# Reviewing minibinder mutations against a Bacillales ROK family protein

Target, a ROK family protein from Bacillales (possibly a single domain): MHIAIDFGGTDIQIGLVQNGTVISKMRLPALSHGGLLRRLSDVIGSIYQLLSHSKSSISECTGIGLAAPGVVDPTSRTLLSINDKYSDAVGFPFEQWFEGVFELPCILENDARAALIGEAAYGVARDETDAVLIGVSRLLEMKQDKKTFTKLKGECKDI

Starting minibinder, 63 residues: MIDKDVIRELLKATGDLEKAFRGIVIYYKYQLEKELGKEYIEPSEEEKKKLYEIMKEIAKELQ

Backbone model:
Amino acid sequence: MHIAIDFGGTDIQIGLVQNGTVISKMRLPALSHGGLLRRLSDVIGSIYQLLSHSKSSISECTGIGLAAPGVVDPTSRTLLSINDKYSDAVGFPFEQWFEGVFELPCILENDARAALIGEAAYGVARDETDAVLIGVSRLLEMKQDKKTFTKLKGECKDI
Amino acid sequence: MIDKDVIRELLKATGDLEKAFRGIVIYYKYQLEKELGKEYIEPSEEEKKKLYEIMKEIAKELQ
């Protein structure tokens, strides 16, 4: 099961994704008067609320997917540019922070790119609001599959 | 320095001193790097120990 977070312009969407399906989600306002760390604390609180409501625990989670507006630097894995609502997040190490807090694999991607991946991979025909959450979950799967394939070395590449 | 009210909120949200501590250390490093420009700055072991003790006291207040 993956935790998926969409840092949207108006709302932050947080969801639990299992087998390409959003099984639970909630929203919180994107605007925070306390700055970035308060906003991150609110996100964590929402994650635990979703887990509780789904009768699940953090130990059942295998990764965290993050989507944000703006350009992701492929080397630093941080946001290079973002709108005014997230200006305090430029250069912030989102992947490292969530990996450090939860000790789970984390991936950051652009929200539009994540949406395209979600629509293409899982056939989200009608519910575009879930496409971003599904997309970052798929990216985690692809990263995990890539590691497995590399470890096996020399395995037939098409299955 | 990091605001104690924000530390308190992260402790509440995680319900776990160790998770909150790791998050605060990473955020503190980010703040130092931002303040000092391009220099790579690791918080010293002494700074981390001091922070951990502060967070431990705040966690006791929440219990």

The site combined a hydrophobic helical surface (target L37, I44, W97 and V101) with a loop around target F92, flanked by the charged R38 and E103. The binder met it with helices 1 and 2. All structures and binding effects described here were computed, not measured. Each mutant was compared with the parent sequence, meaning the best design up to that point, and mutated positions always belong to the binder.

## T14->N/K19->R

Judged against the parent sequence, T14->N/K19->R conferred greatly diminished predicted binding. N14 still lay against target I44, while R19 kept the contact with target V101 and added hydrogen bonds to the backbone of V101 and F102. The contacts alone did not explain the loss.

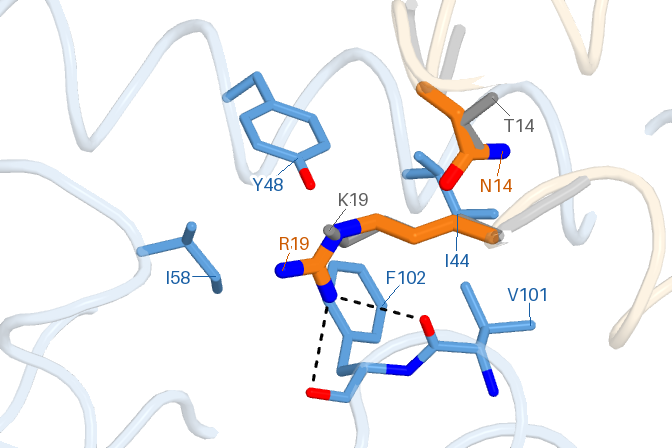
T14->N/K19->R near target I44, V101 and F102, with old side chains gray, new ones orange and target residues blue. Throughout, dashed lines are the polar contacts of just the one model drawn; the discussion ignores those that don't recur across predictions.

## V6->I/E9->Q/Y30->R

In the model, V6->I/E9->Q/Y30->R rendered the binder less sticky toward the target. I6 stayed on target L37, and Q9 gained hydrogen bonds to target R38 and D42. R30 traded tyrosine's backbone hydrogen bonds at target D88 and V90 for one at G91. Losing an aromatic ring against target F92 and P93 may have outweighed the gains.

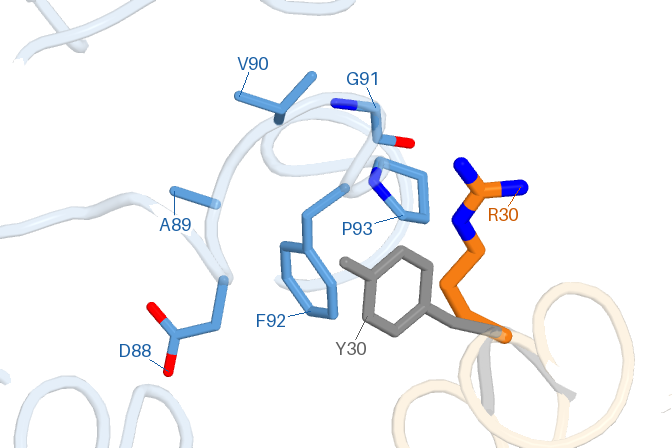
Y30->R beside the target loop from D88 to P93.

## L10->D/R22->S

L10->D/R22->S likely disfavored complex formation strongly, and no reliable pose emerged. L10 had rested on target S41 and W97, an awkward place to bury a carboxylate. Serine was too short to reproduce R22's salt bridge with target E103 and hydrogen bonds to the backbone of G100 and V101. Either change could have been responsible.

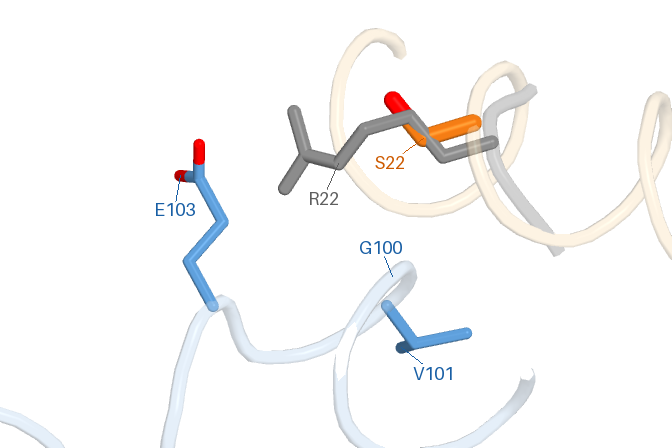
R22->S laid onto the parent's pose, near target G100, V101 and E103.

## L10->K/I24->T

L10->K/I24->T sharply diminished predicted binding, leaving the binder without a settled position. I24 had only grazed target L37, so the charge introduced beside target W97 at position 10 was the likelier cause.

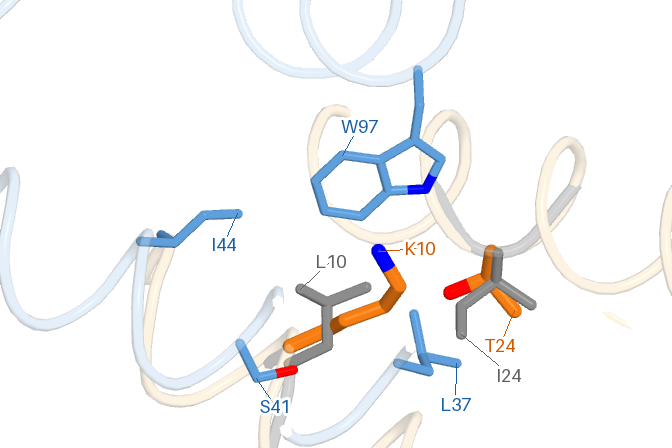
L10->K/I24->T laid onto the parent's pose, near target L37, S41 and W97.

## E9->Q/L10->E/G23->P

E9->Q/L10->E/G23->P made the modelled binder far less sticky, with no trustworthy complex. Position 10 again received a charge. G23 had hydrogen-bonded to target W97 through its backbone, and proline could both crowd that close approach and distort helix 2.

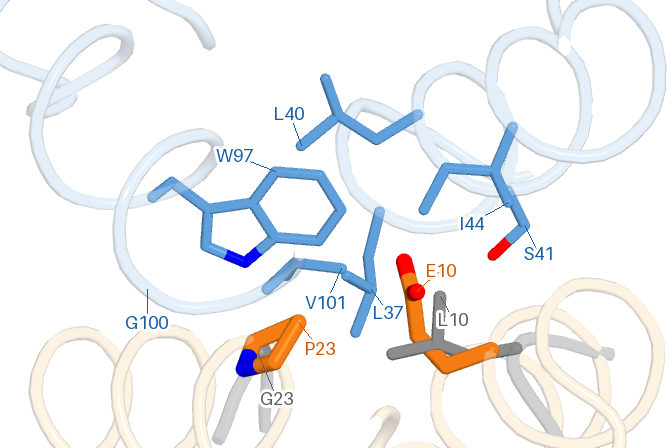
L10->E and G23->P laid onto the parent's pose, near target S41 and W97.

## K19->E/R22->H/I24->V

K19->E/R22->H/I24->V was predicted to weigh heavily against complex formation, and its pose was unresolved. K19 had lain against target V101. Histidine lacked R22's reach and dependable positive charge, probably sacrificing the salt bridge to target E103, while E19 added negative charge nearby.

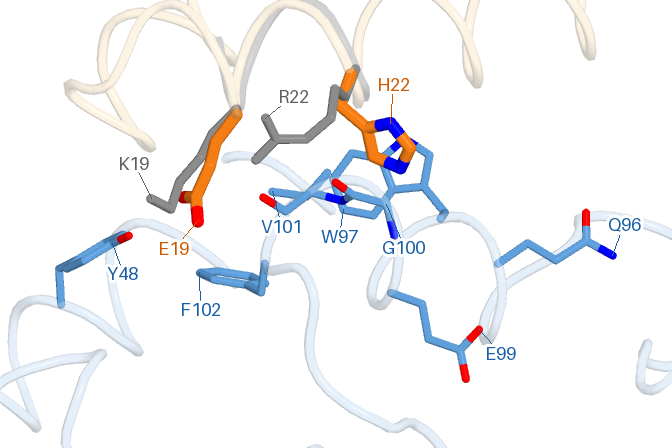
K19->E and R22->H laid onto the parent's pose, near target G100, V101 and F102.

## L10->Y/T14->R/Y27->H

Against the parent sequence, L10->Y/T14->R/Y27->H greatly reduced predicted binding and gave no dependable pose. Larger side chains replaced those touching target W97 and I44, while a smaller, more polar ring replaced Y27 on target L37 and F92. Any of these could have spoiled the hydrophobic fit.

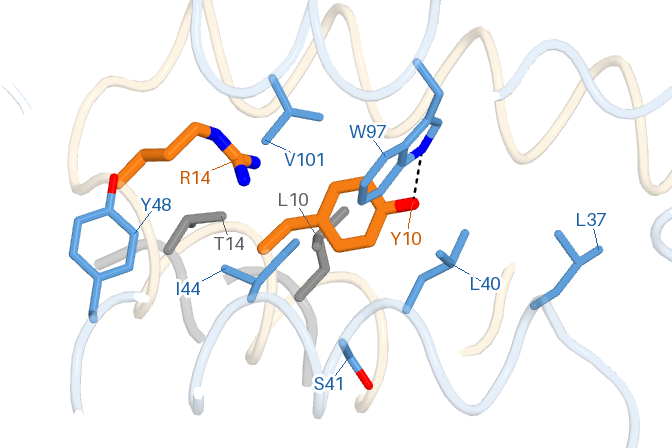
L10->Y and T14->R near target S41, I44 and W97.

## R22->H/Y30->I

In the model, R22->H/Y30->I left the binder much less sticky, without a convincing placement. The mutant removed the arginine that paired with target E103 together with the ring that covered target G91, F92 and P93. Isoleucine was hydrophobic but offered neither a flat face nor a side-chain hydrogen bond.

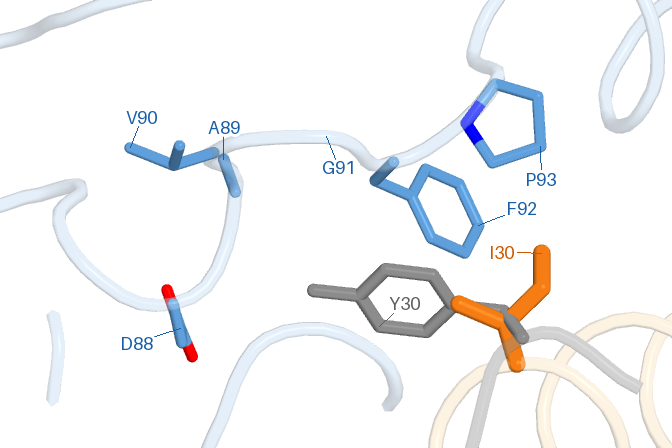
Y30->I beside target G91, F92 and P93.

## Y30->W/K56->L

Y30->W/K56->L likely favored complex formation, and the mutant became the parent sequence. W30 still covered target G91, F92 and P93, reached L36, and hydrogen-bonded to the G91 backbone instead of D88 and V90. The broader indole was a plausible source of the gain. Position 56, on helix 3, made no lasting target contact, although an indirect contribution remained possible.

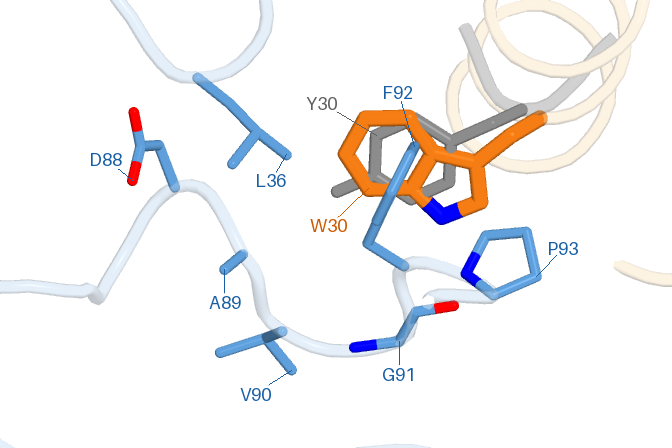
Y30->W near target L36, G91, F92 and P93.

## A13->G/I26->L

A13->G/I26->L conferred a large drop in predicted binding. A13 had nestled against target S41 and I44, whereas glycine only brushed I44 and Y48, and binder L10 lost its packing on target S41. L26 still met target W97. Removing the methyl group may have loosened both the interface and helix 1.

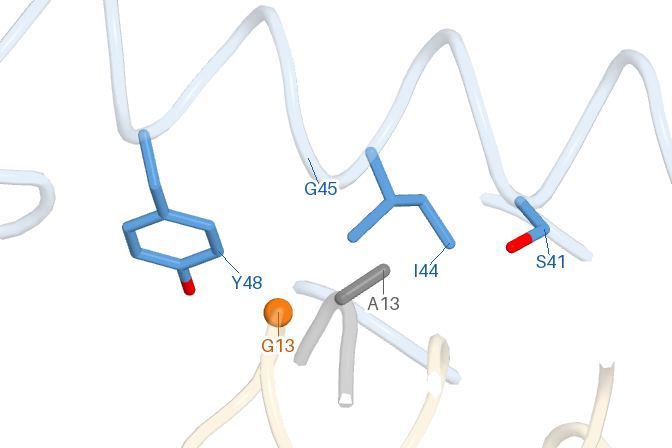
A13->G near target S41, I44 and Y48.

## E9->Q/L10->A/A13->S

E9->Q/L10->A/A13->S rendered the modelled binder less sticky. Q9 hydrogen-bonded to target R38, S13 to target D42, and binder D16 to target Y48. However, A10 no longer reached target W97, S13 left target I44, and binder V6 came away from target L37. The new polar contacts apparently could not replace the hydrophobic ones.

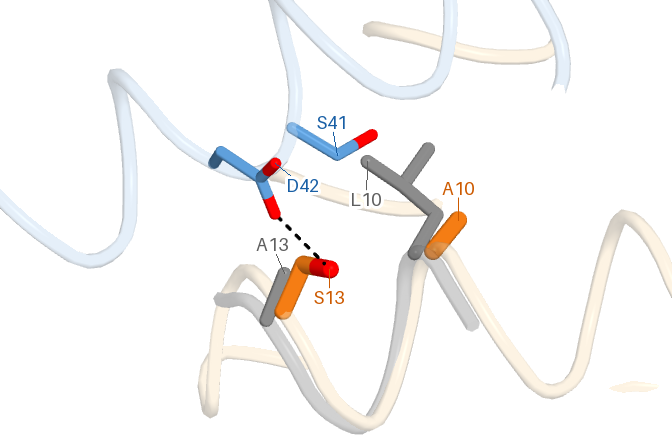
L10->A and A13->S near target S41 and D42, with the parent laid onto the mutant's pose.

## V6->W/T14->F/K19->W

V6->W/T14->F/K19->W likely disfavored complex formation by a wide margin. F14 spread from target I44 to Y48, V101 and F102, and W19 reached target I58. W6 swapped packing on target L37 for a hydrogen bond to its backbone. Meanwhile binder R22 lost target G100 and binder W30 lost target L36, suggesting that the added bulk displaced established contacts.

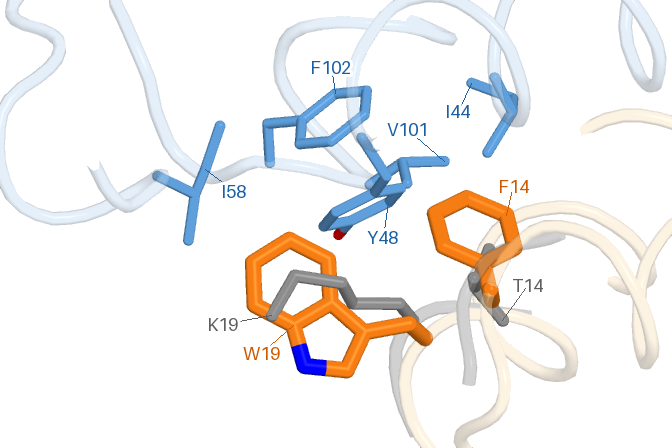
T14->F and K19->W among target I44, Y48, I58, V101 and F102.

## E9->V/Y27->W/K34->R

Relative to the parent sequence, E9->V/Y27->W/K34->R diminished predicted binding. V9 met target L37, W27 added target L40 to its contacts with L36, L37 and F92, and R34 hydrogen-bonded to the target V90 backbone. Yet binder W30 lost target G91 and binder L10 lost target S41. A second indole on helix 2 may have shifted the first.

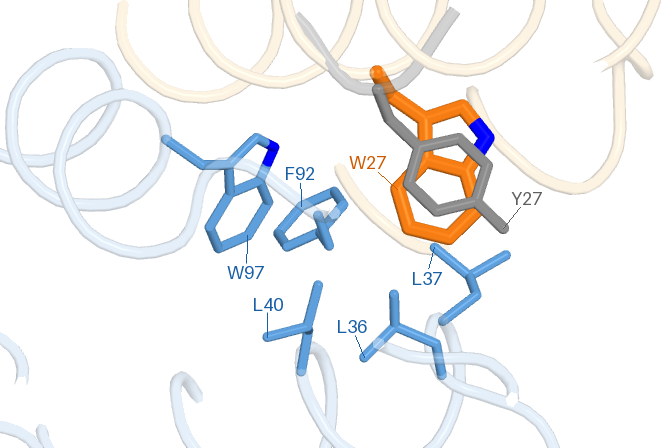
Y27->W near target L36, L37, L40 and F92.

## K12->E/W30->Y/M55->F

In the model, K12->E/W30->Y/M55->F made the binder far less sticky. Y30 hydrogen-bonded to the target V90 backbone instead of G91 and lost L36, while binder E9 gained a salt bridge with target R38. The reversal supported tryptophan at position 30, although the other two mutations, both lacking steady target contacts, could have contributed.

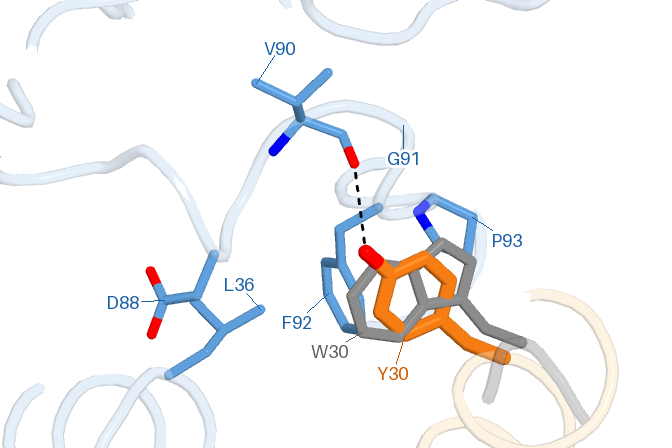
W30->Y near target L36, V90, G91 and F92.

## D5->P/V6->G

D5->P/V6->G likely left complex formation essentially unaffected, so the parent sequence was retained. P5 lost a marginal contact with target R38, and G6 only skimmed target L37 and S41. Binder I24 now touched target L37, perhaps compensating. The valine at position 6 appeared dispensable.

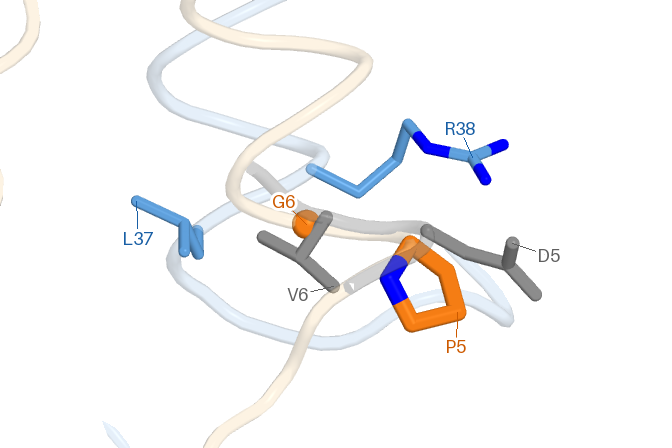
D5->P/V6->G near target L37 and R38.

## E9->K/A13->M/W30->M

E9->K/A13->M/W30->M conferred much weaker predicted binding, and no credible pose was found. K9 put a positive charge near target R38, M13 demanded more room against target S41 and I44, and M30 removed the indole from the target's F92 loop. Their effects could not be separated.

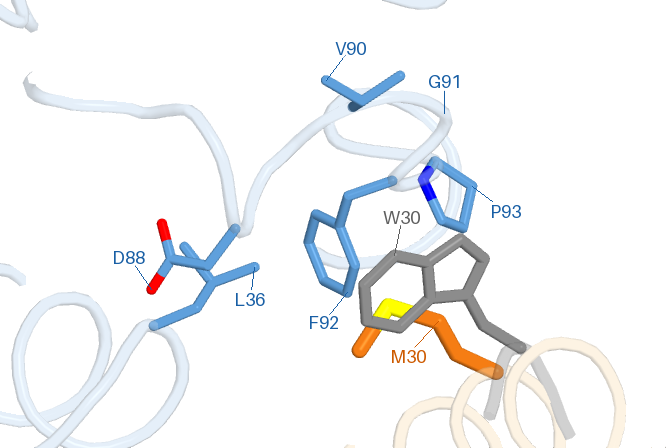
W30->M laid onto the parent's pose, near target L36, G91, F92 and P93.

## V6->E/Y40->N/E42->N

V6->E/Y40->N/E42->N rendered the modelled binder stickier and was carried forward as the parent sequence. E6 lay against target L37 as valine had, and both asparagines sat in a binder loop without steady target contact. A negative charge near target R38 might have helped, but no salt bridge appeared and the contacts left the gain unexplained.

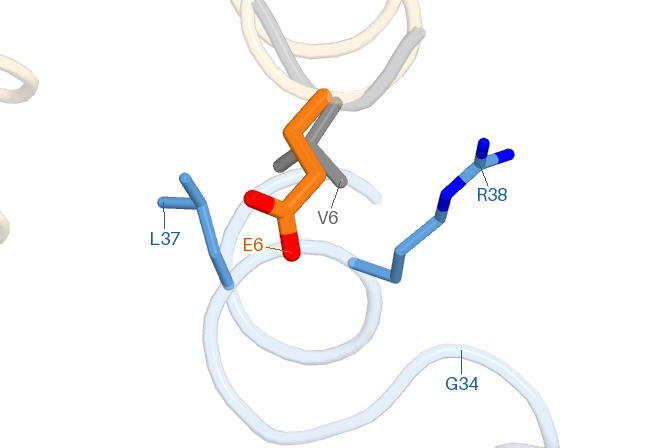
V6->E near target G34, L37 and R38.

## E9->W/Y27->F

E9->W/Y27->F was predicted to leave complex formation about where it stood, and was not adopted. W9 lay against target G34 and R38. F27 kept target L36, L37 and F92 and added L40, suggesting that the ring mattered more than tyrosine's hydroxyl on this nonpolar patch.

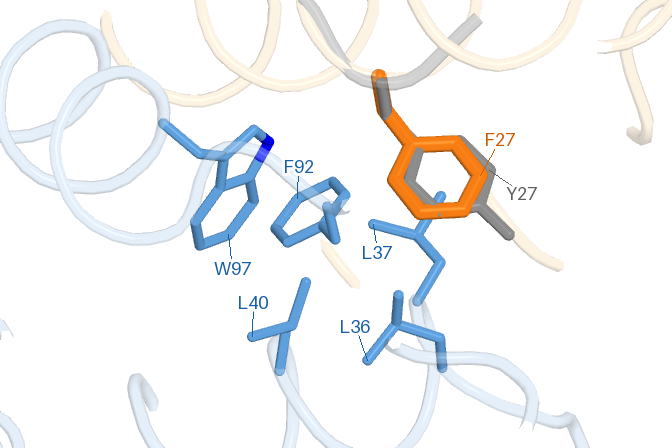
Y27->F near target L36, L37, L40 and F92.

## I7->M/K50->Q/E53->D

Judged against the parent sequence, I7->M/K50->Q/E53->D improved predicted binding and was kept. None of these positions, one on helix 1 and two on helix 3, touched the target consistently. The backbone of binder L10 gained a hydrogen bond to target S41, hinting at a small adjustment of helix 1, but the cause remained uncertain.

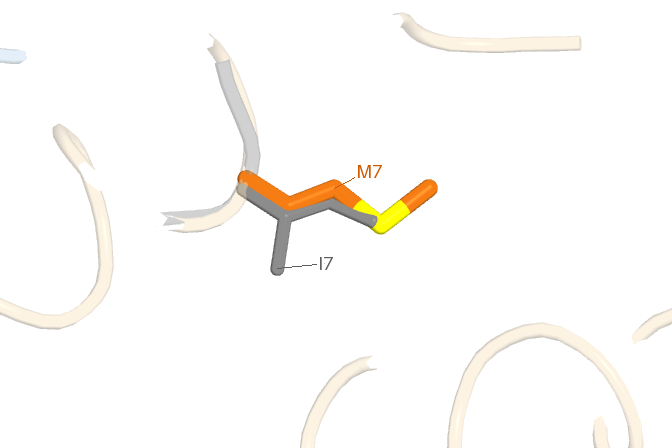
I7->M, with no target residue close enough to be drawn.

## The resulting design

The best design combined Y30->W/K56->L, V6->E/Y40->N/E42->N and I7->M/K50->Q/E53->D. It ranked far above the start in predicted binding, with a confidently modelled interface.

Final sequence: MIDKDEMRELLKATGDLEKAFRGIVIYYKWQLEKELGKENINPSEEEKKQLYDIMLEIAKELQ

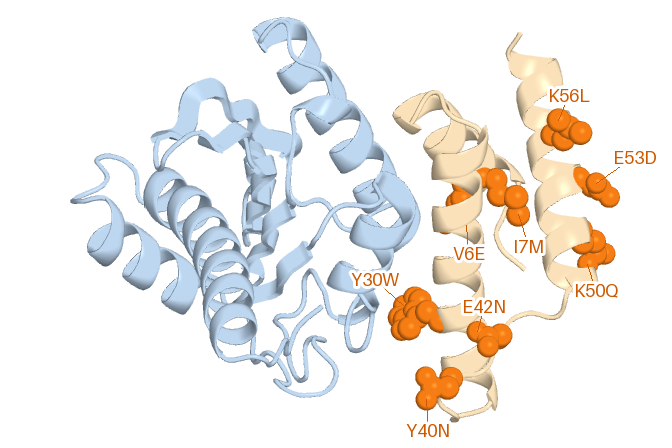
The final complex, with the target pale blue, the binder pale orange and side chains that differ from the start as orange spheres.

## What this target wants from a binder

Every mutant carried several mutations, so these preferences were inferences. On helix 2, the predictions favored tryptophan at position 30, covering target L36, F92 and P93 and hydrogen-bonding to the G91 backbone. They favored tyrosine or phenylalanine at 27 against target L37 and F92, and arginine at 22 to reach target E103 and the backbone of G100 and V101. G23 and I26 lay against target W97 and K19 against target V101, and no mutant replacing them came out ahead.

On helix 1, the predictions favored leucine at 10 against target S41 and W97, with compact A13 and T14 against target I44. Positions 6 and 9 were more permissive, and the best design had glutamate at both, near target L37 and R38.

The predictions argued against charge at 10, shorter side chains at 22, proline at 23, nonaromatic residues at 30 and added bulk across 14 and 19. Extra hydrogen bonds or packing generally did not pay off when existing contacts with the target were lost along the way.